Target, the TonB C-terminal domain-containing protein of Kozakia baliensis (possibly a single domain of it): MAPRIAAPPAPPEKQEKPGCTAPTPTYPASARVMHEQGIAVLALTLAPGGRIQSSSIARSSGYDDLDDAALSIAGHLSCQNTGSEPAQLSLPVNFRLHR

Starting binder, an antibody Fv: VH: EVQLQQSGPELVKPGASVKMSCKASGYTFTSYLMHWVKQKPGQGLEWIGYIVPPIDLAKYNEKFKGKATLTSDKSSSTAYMELSSLTSEDSAVYYCARQGSFRYWGQGTLVTVSA VL: DIVMTQSPATLSVTPGDRVSLSCRASQSVKNHLHWYRQKSHESPRLLIKYASVLASGIPSRFSGSGSGSDFTLSINSVEPEDVGVYYCQNSYEEPLTFGSGTKLEIK

Predicted structure:
Amino acid sequence: MAPRIAAPPAPPEKQEKPGCTAPTPTYPASARVMHEQGIAVLALTLAPGGRIQSSSIARSSGYDDLDDAALSIAGHLSCQNTGSEPAQLSLPVNFRLHR
Amino acid sequence: EVQLQQSGPELVKPGASVKMSCKASGYTFTSYLMHWVKQKPGQGLEWIGYIVPPIDLAKYNEKFKGKATLTSDKSSSTAYMELSSLTSEDSAVYYCARQGSFRYWGQGTLVTVSA
Amino acid sequence: DIVMTQSPATLSVTPGDRVSLSCRASQSVKNHLHWYRQKSHESPRLLIKYASVLASGIPSRFSGSGSGSDFTLSINSVEPEDVGVYYCQNSYEEPLTFGSGTKLEIK
Repeated sequence: MAPRIAAPPAPPEKQEKPGCTAPTPTYPASARVMHEQGIAVLALTLAPGGRIQSSSIARSSGYDDLDDAALSIAGHLSCQNTGSEPAQLSLPVNFRLHR
Repeated sequence: EVQLQQSGPELVKPGASVKMSCKASGYTFTSYLMHWVKQKPGQGLEWIGYIVPPIDLAKYNEKFKGKATLTSDKSSSTAYMELSSLTSEDSAVYYCARQGSFRYWGQGTLVTVSA
Repeated sequence: DIVMTQSPATLSVTPGDRVSLSCRASQSVKNHLHWYRQKSHESPRLLIKYASVLASGIPSRFSGSGSGSDFTLSINSVEPEDVGVYYCQNSYEEPLTFGSGTKLEIK
């Protein structure tokens, strides 16, 4: 009696990476006057389904008002988490003055 | 520790001028705007303007142009406001506040204009 | 100038109450809206920055919501130390403007 070969494995489940789409942040008026530029990196925790559980500054832009403006966009992010567990995400927010 | 220490209260006569100070410590003075805010007794808050300490350039609320003059001294980390041609409408507490979402305020300088 | 309208002018509450304070801007300030509390004879103290970000050292019973022109400060269980005048402030464009304030009193 030869053992039968098992059925072919099901296709791997697609797991989309957790991610967020951010609106363009509004530059703080004082930061424009002081010519502040830089990247603030947000640390986000996303619940299953994409609701933001927590947000913080993982890496400062070097400027308090840019960091605060970056944090303020957390409530307006569109995020996805198709997994069954909370997900951690780093989100860079770039503040650059165009010349 | 960021601190903004303002000069003491002033009792002055109408028509005079007064100059008050706001001494900053605990941070790099030239990296932030310094704002000034007026509060008449029992009333709300009015933004006067700010000084840009690296270049000693002031910007004013139009309402206070000609009334207030903002300057700074980088070597002493001090911002100054002078009020001219004082009237009873100038009797108020005047605050300095550091750039941003106004996390840091001075304790206020009371100006009383009395005949 | 952007006019900031606060309501109610006075709010009398019992400790433990949940309260909401309203701030309306005459045009959009996006989320460039900050909240302060001022106790008698003190400087204003920052509570909420950018509509919803709790300032350092502020108890979690405080929260802020809204964007554009309609904003709310909430205190989920008022304590006696919360007595004072609450101001909202536009930082979106100059001149920077404050609301007229909401006085919070304990019955």

Heavy- and light-chain residues carry the prefixes H: and L: and are numbered sequentially along each chain, while target residues have no prefix. The heavy chain meets helical residues S30, V33 and M34 and the acidic group E36, D64 and D65. The light chain covers loop residue T26 and a helical face comprising D68, A69, L71 and S72.

All structures and binding effects are computed estimates, with no experimental test. Each step is compared with the parent, the best design up to that point.

## Step 1: L:H32→K

The swap L:H32→K lowers predicted affinity. In the parent, this CDR-L1 histidine lies against T26 and hydrogen-bonds to its backbone. A long, charged lysine may reproduce that fit poorly, although the variant yields no reliable complex to inspect. The parent is retained.

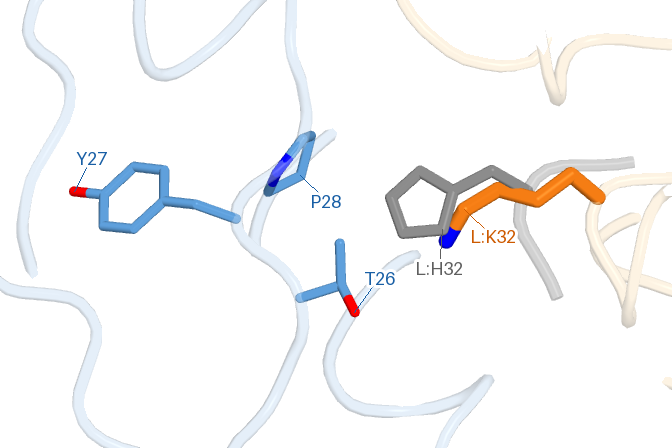
L:H32→K beside T26, Y27 and P28, with the old side chain in gray, the new one in orange and target residues in blue. Dashes in these pictures mark polar contacts in a single prediction; the text goes by what most predictions agree on, which may be fewer bonds.

## Step 2: H:Y32→K

H:Y32→K leaves the Fv a much stronger binder in the prediction. The CDR-H1 tyrosine only grazes M34 and D64, whereas lysine forms salt bridges with E36, D64 and D65. Placing a flexible, positive side chain among these carboxylates probably accounts for the gain. This variant becomes the parent.

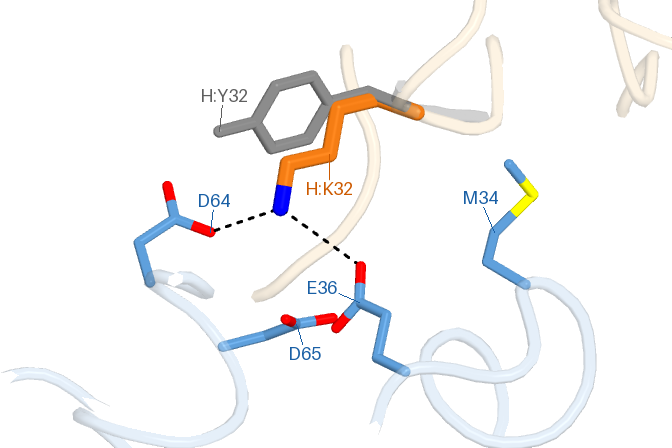
H:Y32→K with M34, E36, D64 and D65.

## Step 3: H:G100→Q

After H:G100→Q, the Fv is expected to bind more loosely. The CDR-H3 glycine has only marginal contact with D65. Glutamine rests on S30 and hydrogen-bonds to its backbone, but neighboring H:Q99 loses its hydrogen bond to E36. The added bulk may disturb the loop more than the new contacts repay, and glycine is kept.

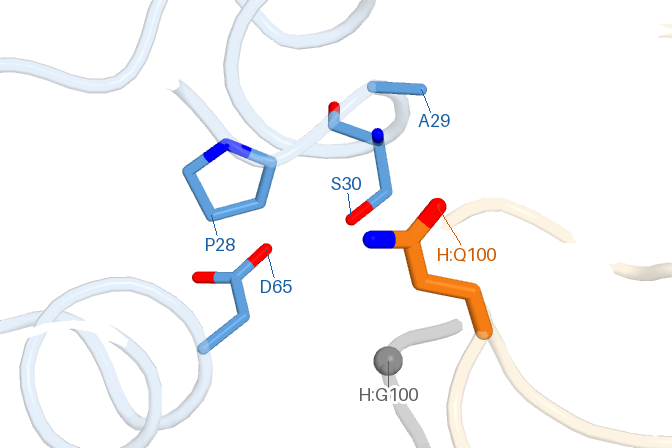
H:G100→Q with P28, A29, S30 and D65.

## Step 4: L:L96→F

The swap L:L96→F enhances modeled binding. Leucine at this CDR-L3 position makes no consistent contact with the target, while phenylalanine reaches A29. The larger ring plausibly fills a gap over the small, nonpolar alanine. The swap is carried forward.

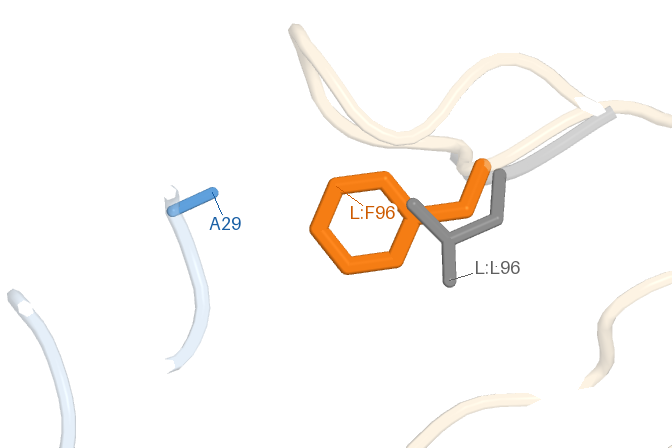
L:L96→F with A29.

## Step 5: H:L33→I, L:Y50→A and L:S91→T

With H:L33→I, L:Y50→A and L:S91→T, the complex is predicted to form far less readily. In the parent, H:L33 sits against S30, V33 and M34, L:Y50 covers D68, A69 and S72, and L:S91 brushes A29. No dependable arrangement emerges for the variant. Removing the tyrosine ring or shifting the leucine's branch point could each spoil packing, but their effects cannot be separated. All three swaps are dropped.

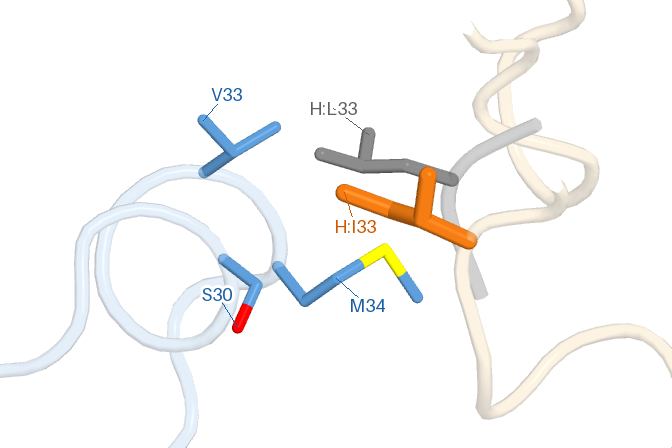
H:L33→I with S30, V33 and M34.

## Step 6: H:G100→R

H:G100→R sharply lowers predicted affinity. Glycine lies at the edge of contact with S30 and D65, and the arginine variant cannot be placed on the target with confidence. Together with step 3, this suggests that the position has little room or needs glycine's backbone freedom, even with an acidic residue nearby. Glycine stays.

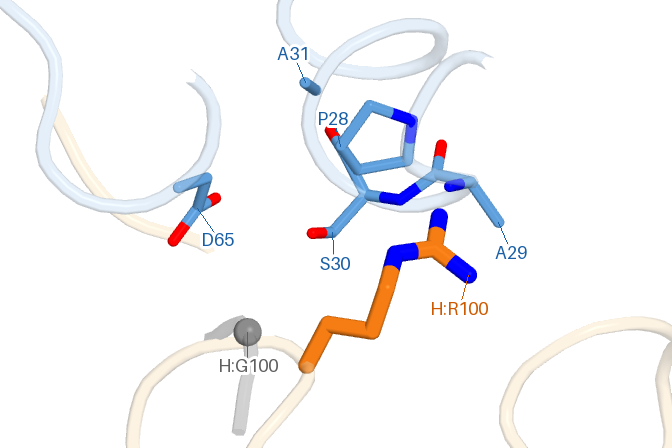
H:G100→R laid onto the parent's pose, with P28, A29, S30, A31 and D65.

## Step 7: H:Y50→Q

H:Y50→Q leaves a much weaker binder, as modeled. The CDR-H2 tyrosine packs against V33, and without it the binding geometry becomes uncertain. A narrow, polar glutamine is presumably a poor substitute for an aromatic face over valine. The parent is unchanged.

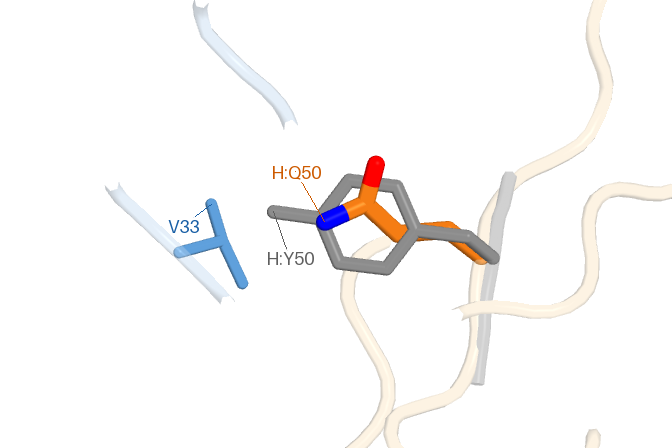
H:Y50→Q laid onto the parent's pose, with V33.

## Step 8: H:S31→G

After H:S31→G, the Fv is expected to bind about as before. Serine and glycine both just skim M34 and E36, so this CDR-H1 side chain appears to contribute little. Elsewhere, L:K30 settles against T26 without an evident net benefit. The swap is not adopted.

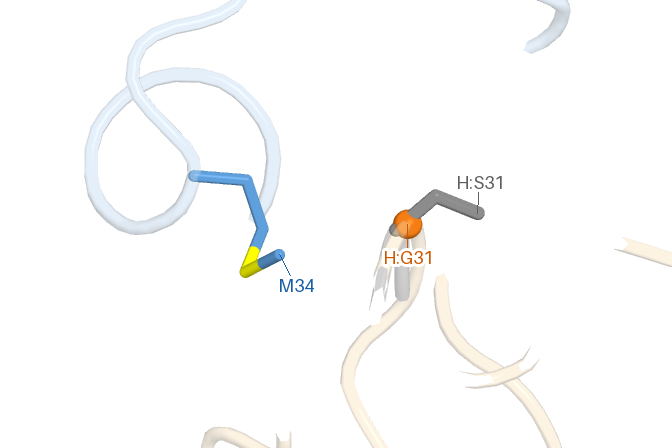
H:S31→G with M34.

## Step 9: H:T30→I, L:Y50→N and L:S91→N

The combination of H:T30→I, L:Y50→N and L:S91→N impairs predicted binding. H:I30 and L:N91 remain peripheral, near M34 and A29 respectively. In CDR-L2, L:N50 still meets S72 and gains a hydrogen bond to the D68 backbone, but lacks the tyrosine's packing on D68 and A69. That lost coverage is a plausible cause, though the swap is not tested alone. The parent stands.

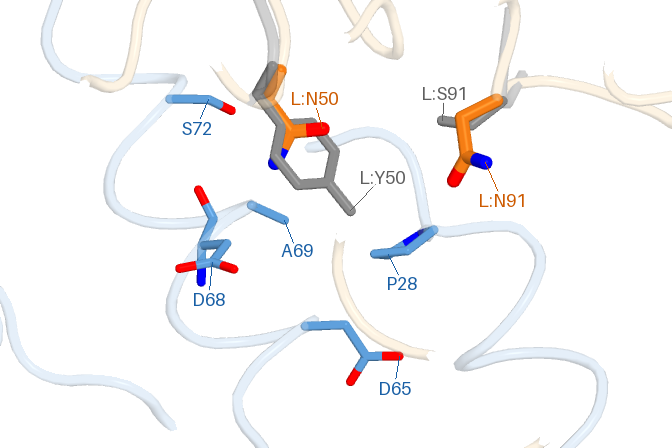
L:Y50→N and L:S91→N with P28, D65, D68, A69 and S72.

## Step 10: L:H32→D, L:Y92→E and L:F96→L

Upon L:H32→D, L:Y92→E and L:F96→L, the modeled complex forms much less readily. L:D32 gives up the histidine's backbone hydrogen bond to T26 and its packing on T26 and P28. L:E92 loses the tyrosine's close contact with T26, and L:L96 falls short of A29, undoing step 4. L:Y50 shifts from S72 toward P28, while L:K30 and L:V53 gain contact with T26 and L71, evidently too little to compensate. The loss may be shared among the swaps, and none is kept.

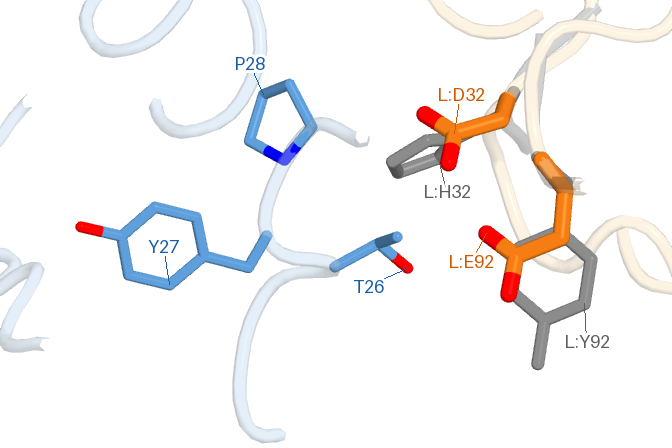
L:H32→D and L:Y92→E with T26, Y27 and P28.

## Step 11: H:S101→T

H:S101→T keeps predicted affinity essentially unchanged. Either residue at this CDR-H3 position makes only glancing contact with D68, so the extra methyl group seems neither to help nor to obstruct. Serine is retained.

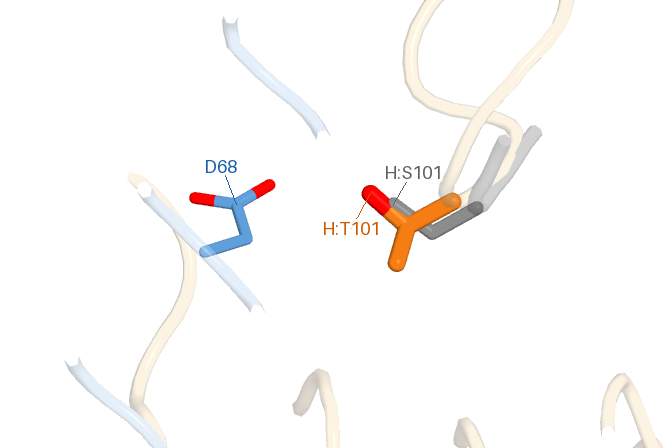
H:S101→T with D68.

## Step 12: H:Q99→Y

H:Q99→Y leaves the Fv a weaker binder in the calculation. Glutamine rests on S30 and hydrogen-bonds to E36 and D65. Tyrosine exchanges these interactions for packing and hydrogen bonding with D64. A flexible amide seems better suited than a rigid ring to linking the carboxylates here, and the parent is kept.

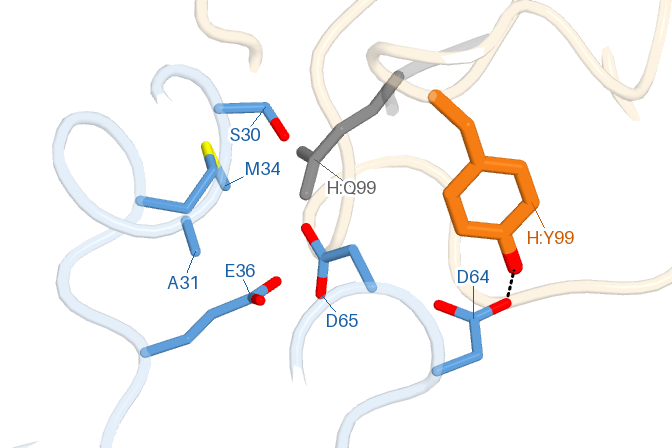
H:Q99→Y with S30, A31, M34, E36, D64 and D65.

## Step 13: L:N31→L, L:H32→Q and L:S52→N

After L:N31→L, L:H32→Q and L:S52→N, the Fv is expected to bind more tightly. L:L31 trades a hydrogen bond to S72 for packing along S72, I73 and H76. L:N52, replacing a serine with no lasting target contact, lies against S72 and hydrogen-bonds to its side chain and backbone. L:Q32 preserves the histidine's interactions with T26 but not its packing on P28.

Nearby, L:Y50 gains contact with P28 and a backbone hydrogen bond with S72, and L:K30 meets T26. The set appears to extend nonpolar coverage of the helix while keeping S72 hydrogen-bonded, although no single swap can be credited. All three enter the parent.

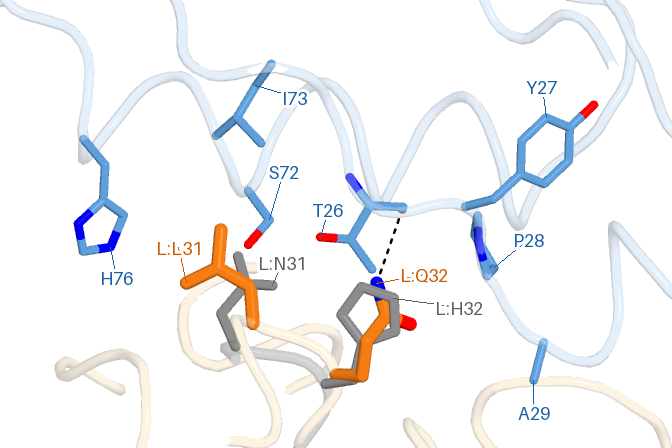
L:H32→Q and L:N31→L with T26, Y27, P28, A29, S72, I73 and H76.

## Step 14: H:Y50→Q

Applied to the new parent, H:Y50→Q impairs computed binding, though less severely than in step 7. This time the complex can be modeled, and glutamine scarcely reaches V33, against which tyrosine packs. This supports the inference that the ring supplies useful nonpolar contact. Tyrosine stays.

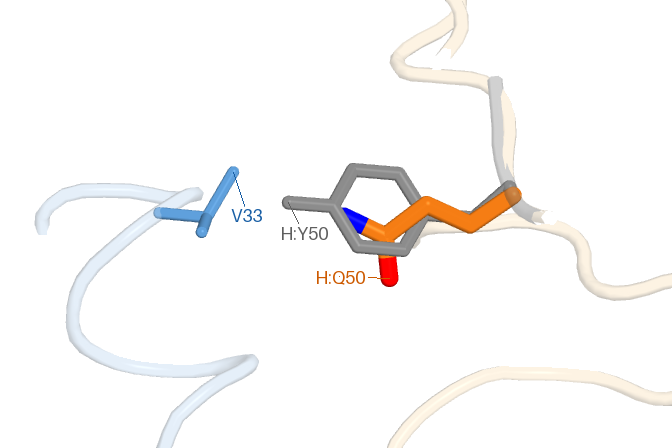
H:Y50→Q with V33.

## Step 15: H:L33→R

Upon H:L33→R, the complex is predicted to form far less readily. The CDR-H1 leucine nestles among S30, V33 and M34, whereas the arginine variant has no well-defined placement. A long, charged side chain probably fits this largely nonpolar patch poorly. The swap is discarded.

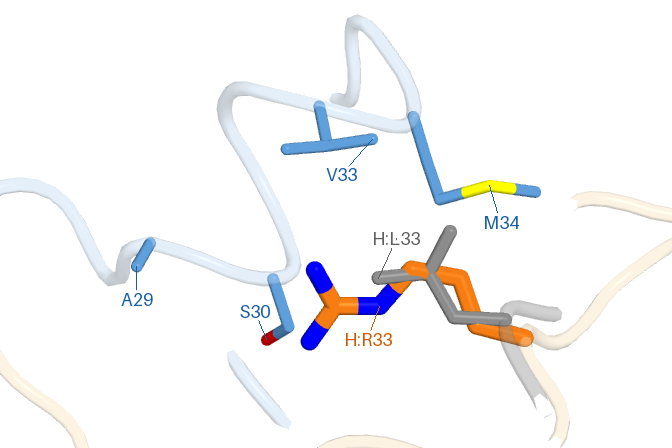
H:L33→R with A29, S30, V33 and M34.

## Final design and site preferences

The best design is that of step 13, which carries H:Y32→K, L:L96→F, L:N31→L, L:H32→Q and L:S52→N. It is predicted to bind far better than the starting Fv, with a confidently modeled interface.

Final sequence: VH: EVQLQQSGPELVKPGASVKMSCKASGYTFTSKLMHWVKQKPGQGLEWIGYIVPPIDLAKYNEKFKGKATLTSDKSSSTAYMELSSLTSEDSAVYYCARQGSFRYWGQGTLVTVSA VL: DIVMTQSPATLSVTPGDRVSLSCRASQSVKLQLHWYRQKSHESPRLLIKYANVLASGIPSRFSGSGSGSDFTLSINSVEPEDVGVYYCQNSYEEPFTFGSGTKLEIK

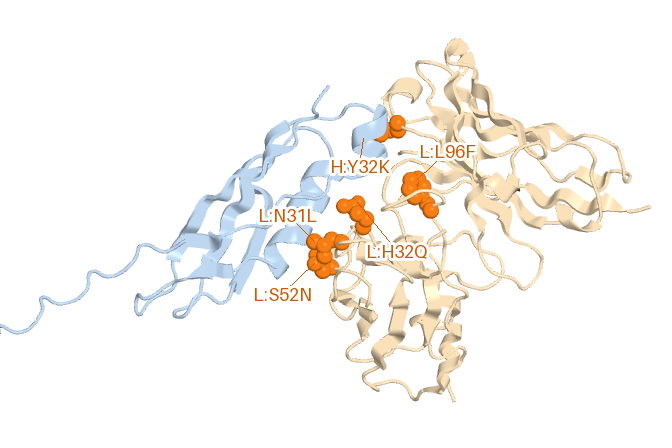
The final complex, with the target in pale blue, the binder in pale orange and side chains that differ from the start as orange spheres.

At the acidic patch, the predictions favor lysine at H:32, which retains its salt bridge to E36 in the final model, and glutamine at H:99 to link E36 and D65. Over A29, S30, V33 and M34, they favor nonpolar surfaces: phenylalanine at L:96, leucine at H:33 and tyrosine at H:50.

Along the helix from D68 to H76, the favored design combines packing by L:Y50, L:V53 and L:L31 with hydrogen bonds from L:N52 to S72 and a salt bridge from L:K49 to D68. At T26, it pairs L:Y92 with a neutral backbone hydrogen-bond partner at L:32, either histidine or glutamine. Much of this light-chain evidence comes from grouped swaps or unchanged contacts.

The small changes tried at H:31 and H:101 make little predicted difference. The models disfavor bulk at H:100, tyrosine at H:99, loss of the ring at H:50 and, with less certainty, at L:50, and charge at H:33 or L:32. Added positive charge is favored where it reaches the target's carboxylates without crowding the interface.